# Varying a minibinder against a Thermomicrobiales sigma factor

The target is a Sigma-70 family RNA polymerase sigma factor from a Thermomicrobiales bacterium.

Target sequence: MQHNGIEPAREDDAIVAAACVHPEAFAPLYEKYSVPVYRWFYRETGHADVAADLTAQVFVQALQHLHRYQPQRQASFRSWLYAIARNLLRDQWRRYRPFVSPPEMIDSSPGPEEIAVHRSEMDALRAALDLLPERQREIVELRLSGLSMREIAEIQGTSEDAVKTAQSRAFKTLRTHLREGVTP

Starting binder sequence: MDEQLEVDKDLIELLAQLYLYPGSKDPEKYIKKIKEIIEKYADKFPSSFKEKWEKMLEEAKKYLKK

The predicted pose of the binder on its target:
């Protein structure tokens, strides 16, 4: 059971406030979130270069709009940041024509070493994620990135109960398909 | 490999200087530093590195014009 529901946003809120006065204080937020955001984009797009570009865009947009972050109105800085990431991912899909054939396999461009080591596991997970309705897949992806149900509900504009129900359905489906694909 | 991550972090820090201190600050020195880093590493990293950060710099320059 993941325990990423701890509120790291309270620590982040101080860092955001500091960055608004001392821009160099923004670096810890980039260090904390760049890899998880990149990994989400990579799972969604299958292309290392696309994932890296979207990751940079997230942080540039975060800088553009940092003064709009309101800790009392937002579940966390993390959920605020991932909302930006979600919008960019949806923009990416509108910009890319489906006509362009995806690579047969995961893009072999330089990327995180653990992605290369876990290629067959990533293929199985991606195939199982593709079986989910889009909203359920997104919930699983955001849970894998460590977001809480409250944070996901905020990003999707829905209730925590709706997220819990959709997550339960999604994990049941994933558990069934990943177990059937394993030969222990 | 970690070098590109450190360079990306340095570029984000310089962009933070452009976005988070509008007004009488000297944005030209940060623009110049960003350009210098992009050119310094353009041949060392994949070609997408230069395209990505030039795009990000141009976006920052448009933001500053407002």
């Amino acid at each position: 059971m993941q325990h990423n529901g701890i509120e790291p946003a309270r620590e982040d809120d101080a860092i955001v406030a500091a960055a608004c006065v001392h821009p160099e204080a923004f670096a810890p937020l980039y260090e904390k979130y760049s890899v998880p955001v990149y990994r989400w984009f990579y799972r969604e797009t299958g292309h290392a270069d696309v994932a890296a570009d979207l990751t940079a865009q997230v942080f540039v947009q975060a800088l553009q709009h940092l003064h709009r972050y309101q800790p009392q109105r937002q579940a966390s800085f993390r959920s605020w940041l991932y909302a930006i990431a979600r919008n960019l991912l949806r923009d990416q899909w509108r910009r890319y024509r489906p006509f362009v054939s995806p690579p047969e396999m995961i893009d072999s461009s330089p990327g995180p070493e653990e992605i290369a080591v876990h290629r067959s596991e990533m293929d199985a997970l991606r195939a199982a994620l593709d079986l989910l309705p889009e909203r359920q897949r997104e919930i699983v992806e955001l849970r894998l990135s460590g977001l809480s149900m409250r944070e996901i509900a905020e990003i999707q504009g829905t209730s925590e109960d709706a997220v819990k129900t959709a997550q339960s359905r999604a994990f049941k489906t994933l558990r069934t398909h990943l177990r059937e694909g394993v030969t222990p | 490999m970690d070098e590109q991550l450190e360079v990306d972090k340095d570029l984000i820090e310089l962009l933070a200087q452009l976005y988070l201190y509008p007004g009488s600050k000297d944005p030209e020195k940060y623009i110049k530093k960003i350009k210098e880093i992009i050119e310094k590493y353009a041949d060392k990293f994949p070609s997408s590195f230069k395209e990505k950060w030039e795009k990000m710099l141009e976006e920052a320059k448009k933001y500053l014009k407002k």

Every structure and binding outcome here is a computed prediction, and nothing was measured.

## 1. What does E13→V do in the binder's first helix?

Prediction: Affinity is higher than for the starting design. The glutamate rested against target A27, and valine keeps that contact while adding target E24. Elsewhere, binder Y63 leaves target Q64. A shorter side chain may simply sit better here. The variant becomes the running best.

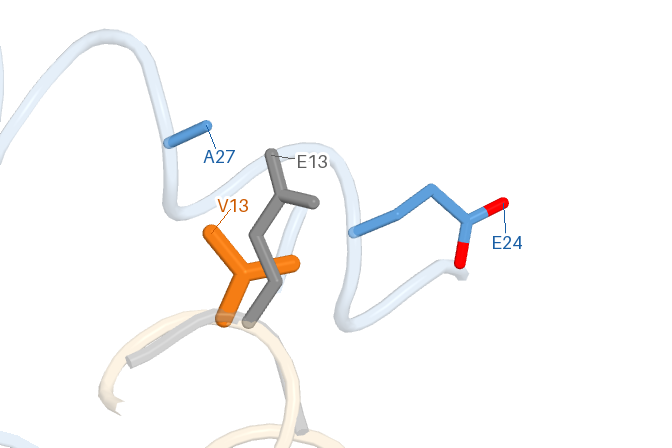
E13→V beside target E24 and A27, with the old side chain in gray, the new one in orange and target residues in blue. Here and below, any dashes link polar atoms that lie close in one sampled model; the discussion ignores those that don't recur across predictions.

## 2. How does the binder respond to M1→E + M56→Q?

Prediction: Affinity is far lower than for the running best, and no reliable pose emerges. Binder M1, at the N-terminus, only grazed the target, while M56 in helix 3 lay against target A56, Q57 and V60. Both mutations make a greasy side chain polar, but this variant cannot separate their effects.

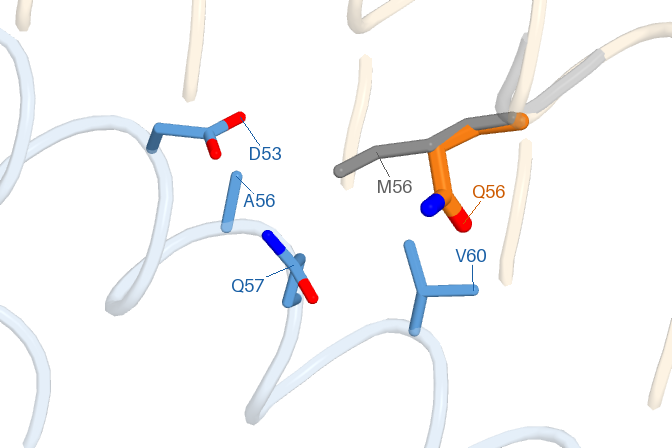
M56→Q laid onto the earlier pose, with target D53, A56, Q57 and V60.

## 3. What happens with K52→M in helix 3?

Prediction: This variant has much lower affinity. The lysine leaned on target D53, whereas methionine meets target A52. Binder D8 and I12 gain contacts, but binder A16 loses target L63, and binder L20 and P22 lose target P23. The interface shifts well away from the mutation, for reasons the contacts leave unclear.

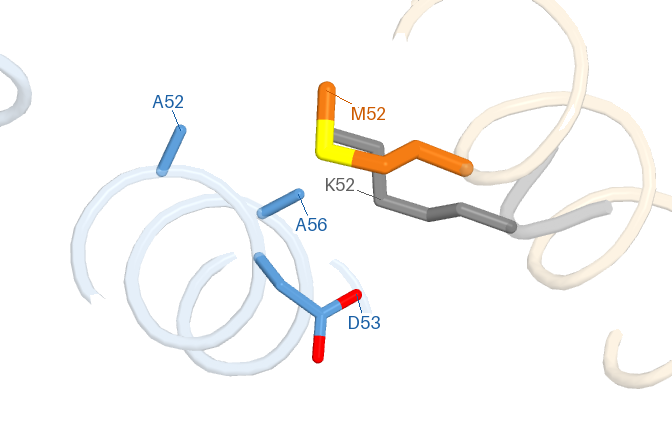
K52→M with target A52, D53 and A56.

## 4. What comes of K9→Y + L20→I in helix 1?

Prediction: Affinity drops far below the running best, with no trustworthy pose. Binder K9 lay against target Y30 and formed a salt bridge with target E31, which tyrosine cannot make. Binder L20 nestled against target A19, P23 and L66, where isoleucine's earlier branch may fit poorly. Either mutation could be responsible.

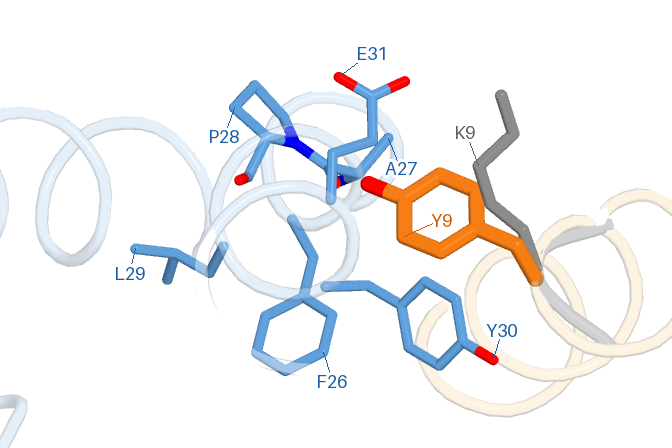
K9→Y laid onto the earlier pose, with target F26 through E31.

## 5. How does P22→A fare in the loop after helix 1?

Prediction: Affinity is much lower, and the binder cannot be placed with confidence. Its proline touched target P23. Because proline also restricts the backbone, alanine may loosen the loop beside the binding end of helix 1.

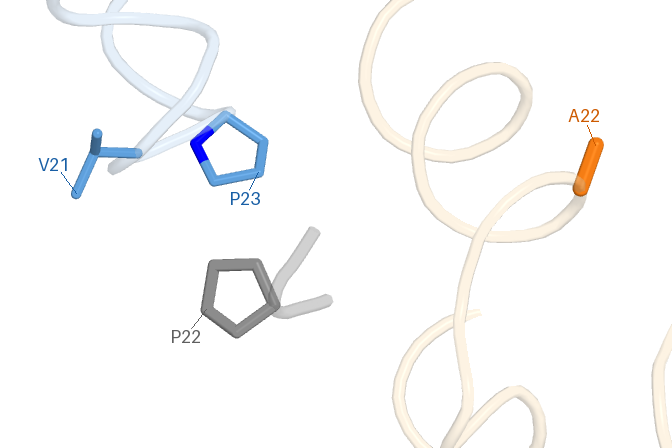
P22→A laid onto the earlier pose, with target V21 and P23.

## 6. What is the effect of I12→V in helix 1?

Prediction: The result is far lower affinity. Valine touches the same aromatic residues as isoleucine did, target F26, Y30 and F59. Binder L20, Y21 and W53 even gain contacts, although P22 loses one. The contacts alone don't account for the drop, but valine is one carbon smaller and may fill this hydrophobic site less snugly.

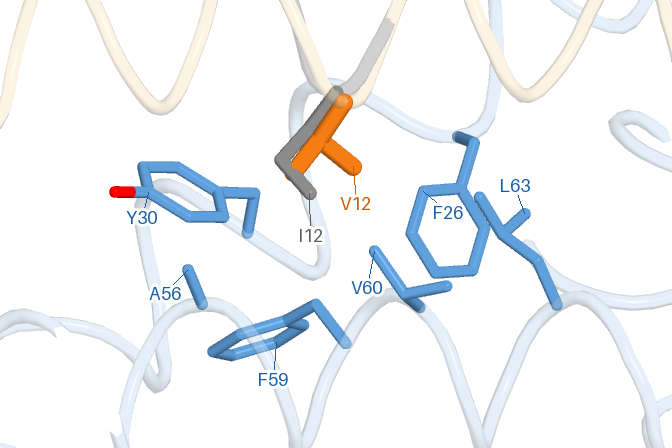
I12→V with target F26, Y30, A56, F59, V60 and L63.

## 7. What does A16→M do in helix 1?

Prediction: Affinity is sharply lower, and the pose is unresolved. The binder's alanine sat against target P23 and L63. A small side chain lets two surfaces approach closely, so the likely trouble is that methionine needs more room than this spot offers.

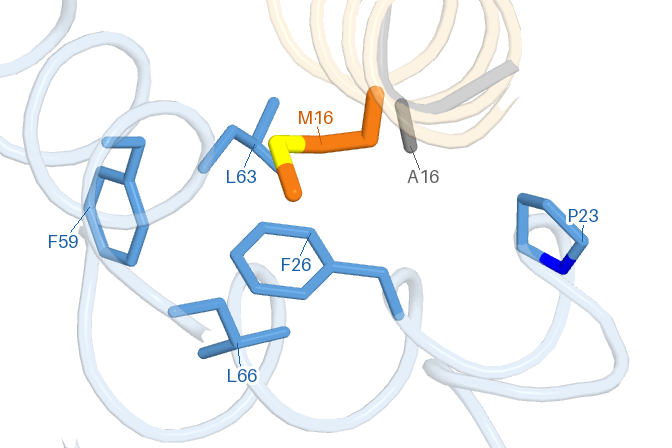
A16→M laid onto the earlier pose, with target P23, F26, F59, L63 and L66.

## 8. How does Q17→Y compare, one position along?

Prediction: It gives far lower affinity and no dependable pose. In the running best, binder Q17 rests on target P23 and hydrogen-bonds to target E24. Tyrosine can donate a hydrogen bond too, but its rigid ring may not put the donor in the right place.

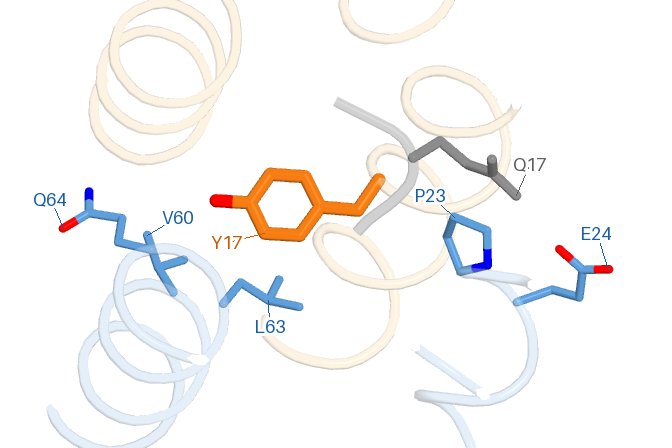
Q17→Y laid onto the earlier pose, with target P23, E24, V60, L63 and Q64.

## 9. And what about Q17→M?

Prediction: Affinity is again much lower, with the binder's placement uncertain. Methionine is flexible and close to glutamine in size, but cannot replace its hydrogen bond to target E24. Together, the two substitutions suggest that the polar amide suits this position.

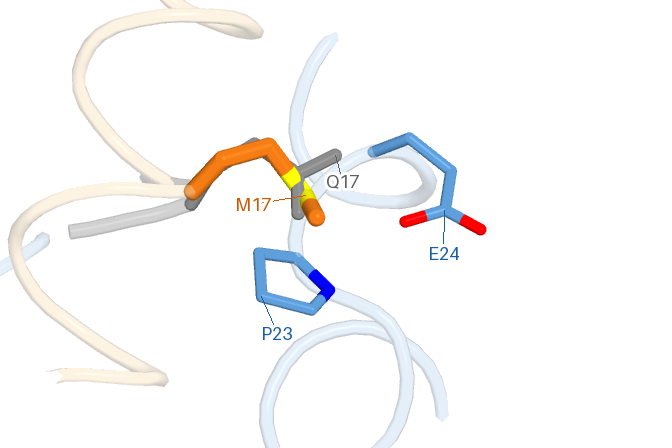
Q17→M with target P23 and E24.

## 10. What does M56→Q do on its own?

Prediction: Affinity is about unchanged, so the running best stays. Glutamine keeps the contact with target V60 and gives up target A56 and Q57, which appear dispensable for this residue. The large loss in variant 2 therefore probably came from M1→E or from the combination.

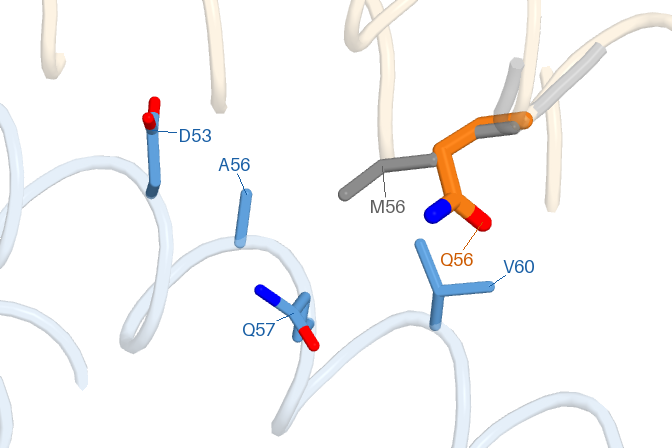
M56→Q with target D53, A56, Q57 and V60.

## 11. What happens with K52→F?

Prediction: The variant's affinity roughly matches the running best, and it is not carried forward. Phenylalanine trades target D53 for target A56 and Q57, which binder M56 in turn gives up. Gains by binder L20, Y21 and W53 may offset that and a contact lost by P22. Evidently, losing the lysine's charge cannot by itself explain variant 3.

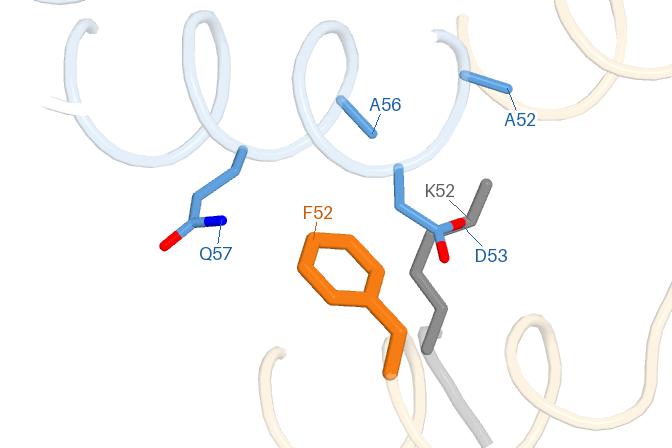
K52→F with target A52, D53, A56 and Q57.

## 12. How does Y19→H fare near the end of helix 1?

Prediction: Affinity comes out far lower, without a credible pose. The binder's tyrosine lay across target V60, L63 and Q64 and hydrogen-bonded to Q64. Histidine is shorter and more polar, so it may neither cover that surface nor reach the same partner.

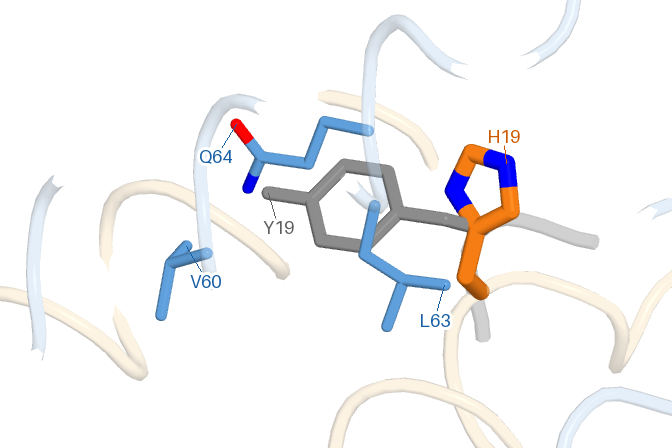
Y19→H with target V60, L63 and Q64.

## 13. What comes of D8→T in helix 1?

Prediction: Affinity is higher. The aspartate only brushed target Y30, while threonine settles against both Y30 and target A56. An uncharged side chain with a methyl group plausibly suits this largely nonpolar spot. Binder P46 also gains target D49 and binder W53 gains target V60, though binder M56 loses target A56. D8→T joins E13→V in the running best.

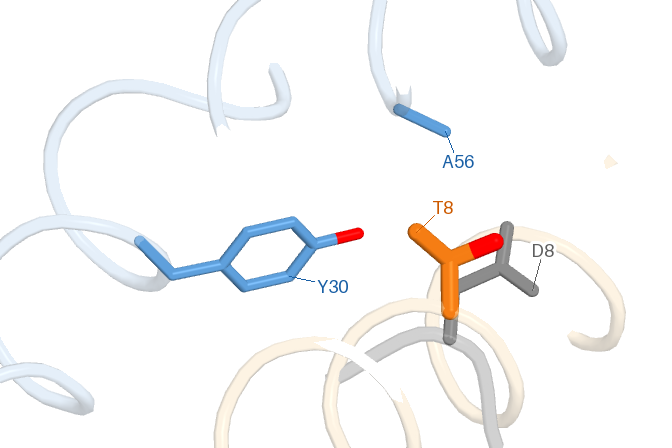
D8→T with target Y30 and A56.

## 14. What is the effect of Q4→R + V13→D in helix 1?

Prediction: The pair gives higher affinity and becomes the running best. Binder Q4 had little contact with target A52. Arginine rests against it and forms salt bridges with target D49 and D53. Binder K52 gives up its own salt bridge to D53, while binder S48 gains a hydrogen bond there and binder I12 reaches target L63.

At position 13, aspartate only skims target A27, where valine sat more closely. The arginine's charge pairing is the likelier source of the gain, but neither mutation is tested alone.

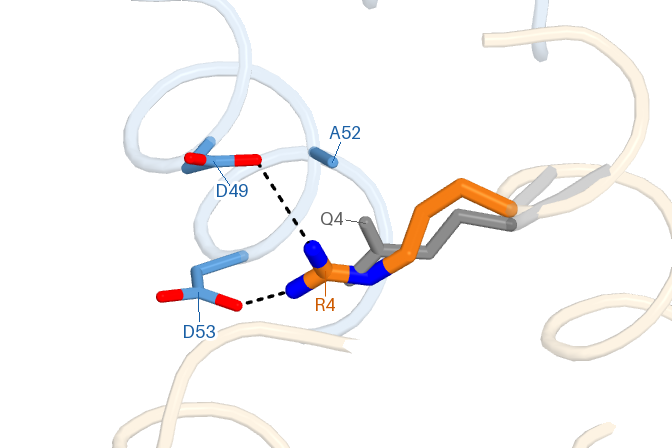
Q4→R with target D49, A52 and D53.

## 15. How does the binder respond to L15→M + A16→K?

Prediction: Affinity is far lower, and no convincing pose is found. In helix 1, binder L15 touched target V60, and binder A16 touched target P23 and L63. Lysine brings bulk and charge to a spot where methionine already fared poorly. That makes it the main suspect, though L15→M may contribute.

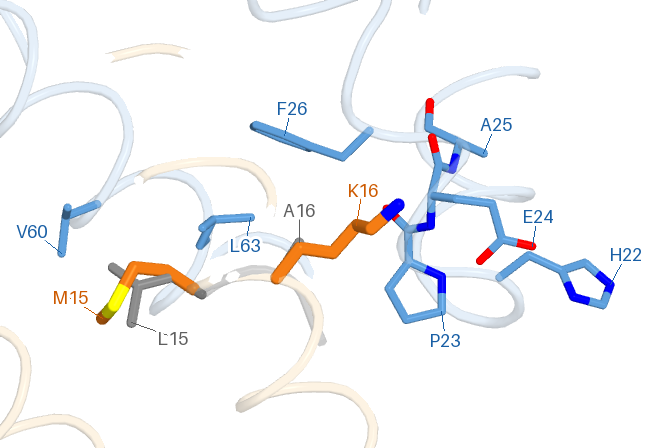
L15→M + A16→K laid onto the earlier pose, with target H22 through F26, V60 and L63.

## 16. What happens with R4→Y + Y19→I?

Prediction: Much lower affinity results. Tyrosine at binder position 4 still meets target A52, but the salt bridges to target D49 and D53 are gone. Isoleucine at 19 still meets target L63 and Q64, but without the hydrogen bond. Binder L15 and S48 also lose contacts, while binder Y63 regains target Q64. The lost polar pairings probably matter, though the blame cannot be divided between the mutations.

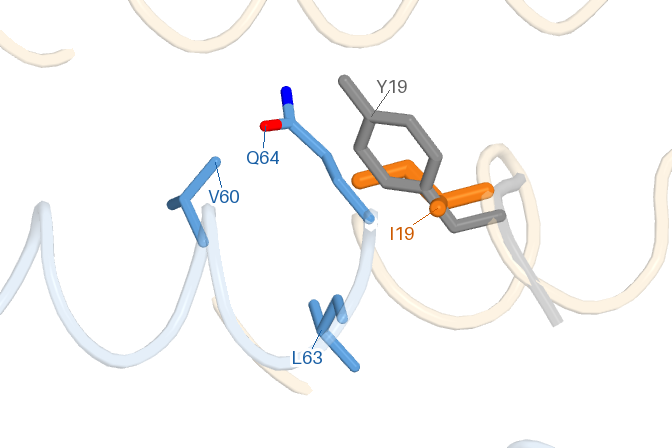
Y19→I with target V60, L63 and Q64.

## 17. What does L20→W + W53→Y do?

Prediction: Affinity lands far lower, and the pose is unreliable. Binder L20 fitted among target A19, P23, F26, L63 and L66, a hydrophobic site that tryptophan could overfill. In helix 3, binder W53 covered target A56 and V60, and tyrosine offers a smaller ring. Either change, or both, may be at fault.

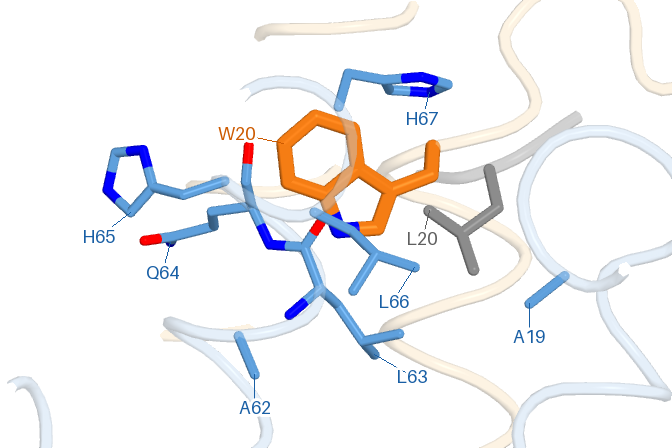
L20→W laid onto the earlier pose, with target A19 and A62 through H67.

## 18. How does K52→N compare?

Prediction: Affinity is essentially the same, and the running best is kept. The lysine lay against target D53, whereas asparagine only grazes D53 and target Q57. This position seems to contribute little directly, which leaves methionine's poor result unexplained.

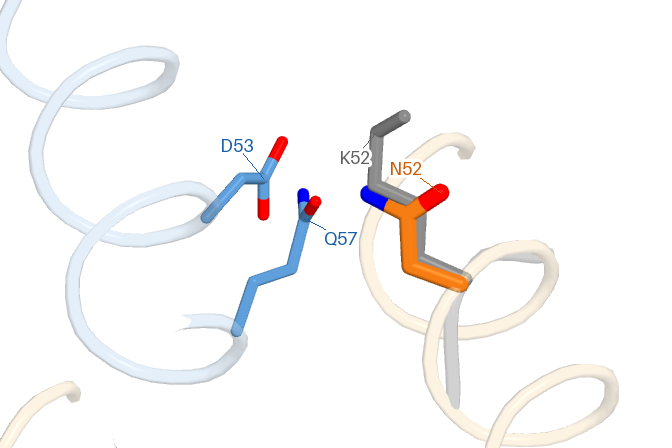
K52→N with target D53 and Q57.

## The resulting design

The overall best is variant 14, which differs from the start by Q4→R + D8→T + E13→D. Its predicted affinity is far higher than the starting design's, and its interface is modelled with confidence.

Final binder sequence: MDERLEVTKDLIDLLAQLYLYPGSKDPEKYIKKIKEIIEKYADKFPSSFKEKWEKMLEEAKKYLKK

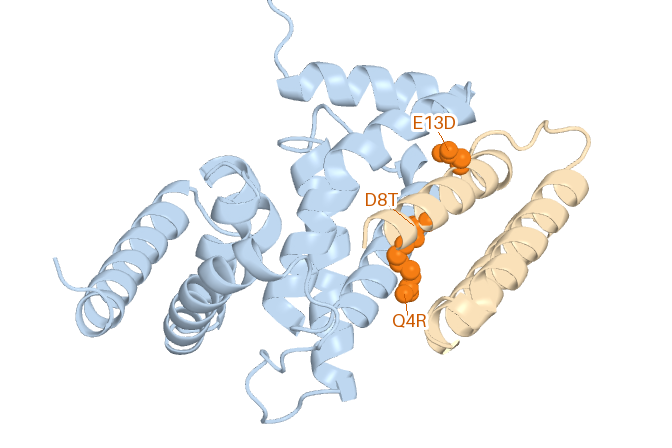
The final complex, with the target in pale blue, the binder in pale orange and side chains that differ from the start as orange spheres.

## What this target wants from a binder

The predictions favor a closely fitted hydrophobic face on binder helix 1. That means isoleucine at 12 against target F26, Y30 and F59, a small alanine at 16 against target P23 and L63, and an uncharged threonine at 8 by target Y30 and A56. Leucine at 20 fills the site by target L66, though it was only changed alongside other residues.

Around that face, they favor matched polar groups: glutamine at binder position 17 near target P23 and E24, and tyrosine at 19 hydrogen-bonding to target Q64. Arginine at 4 pairs with target D49 and D53, and lysine at 9 with target E31, although support for both comes from paired mutations. Binder W53 adds cover over target A56 and V60, and binder positions 13, 52 and 56 allow some variety.

The changes to avoid, on these predictions, are shrinking binder I12, enlarging A16, and replacing Q17, Y19 or the loop's P22 with the residues tried here. Methionine at 52 is also disfavored, as is probably glutamate at 1.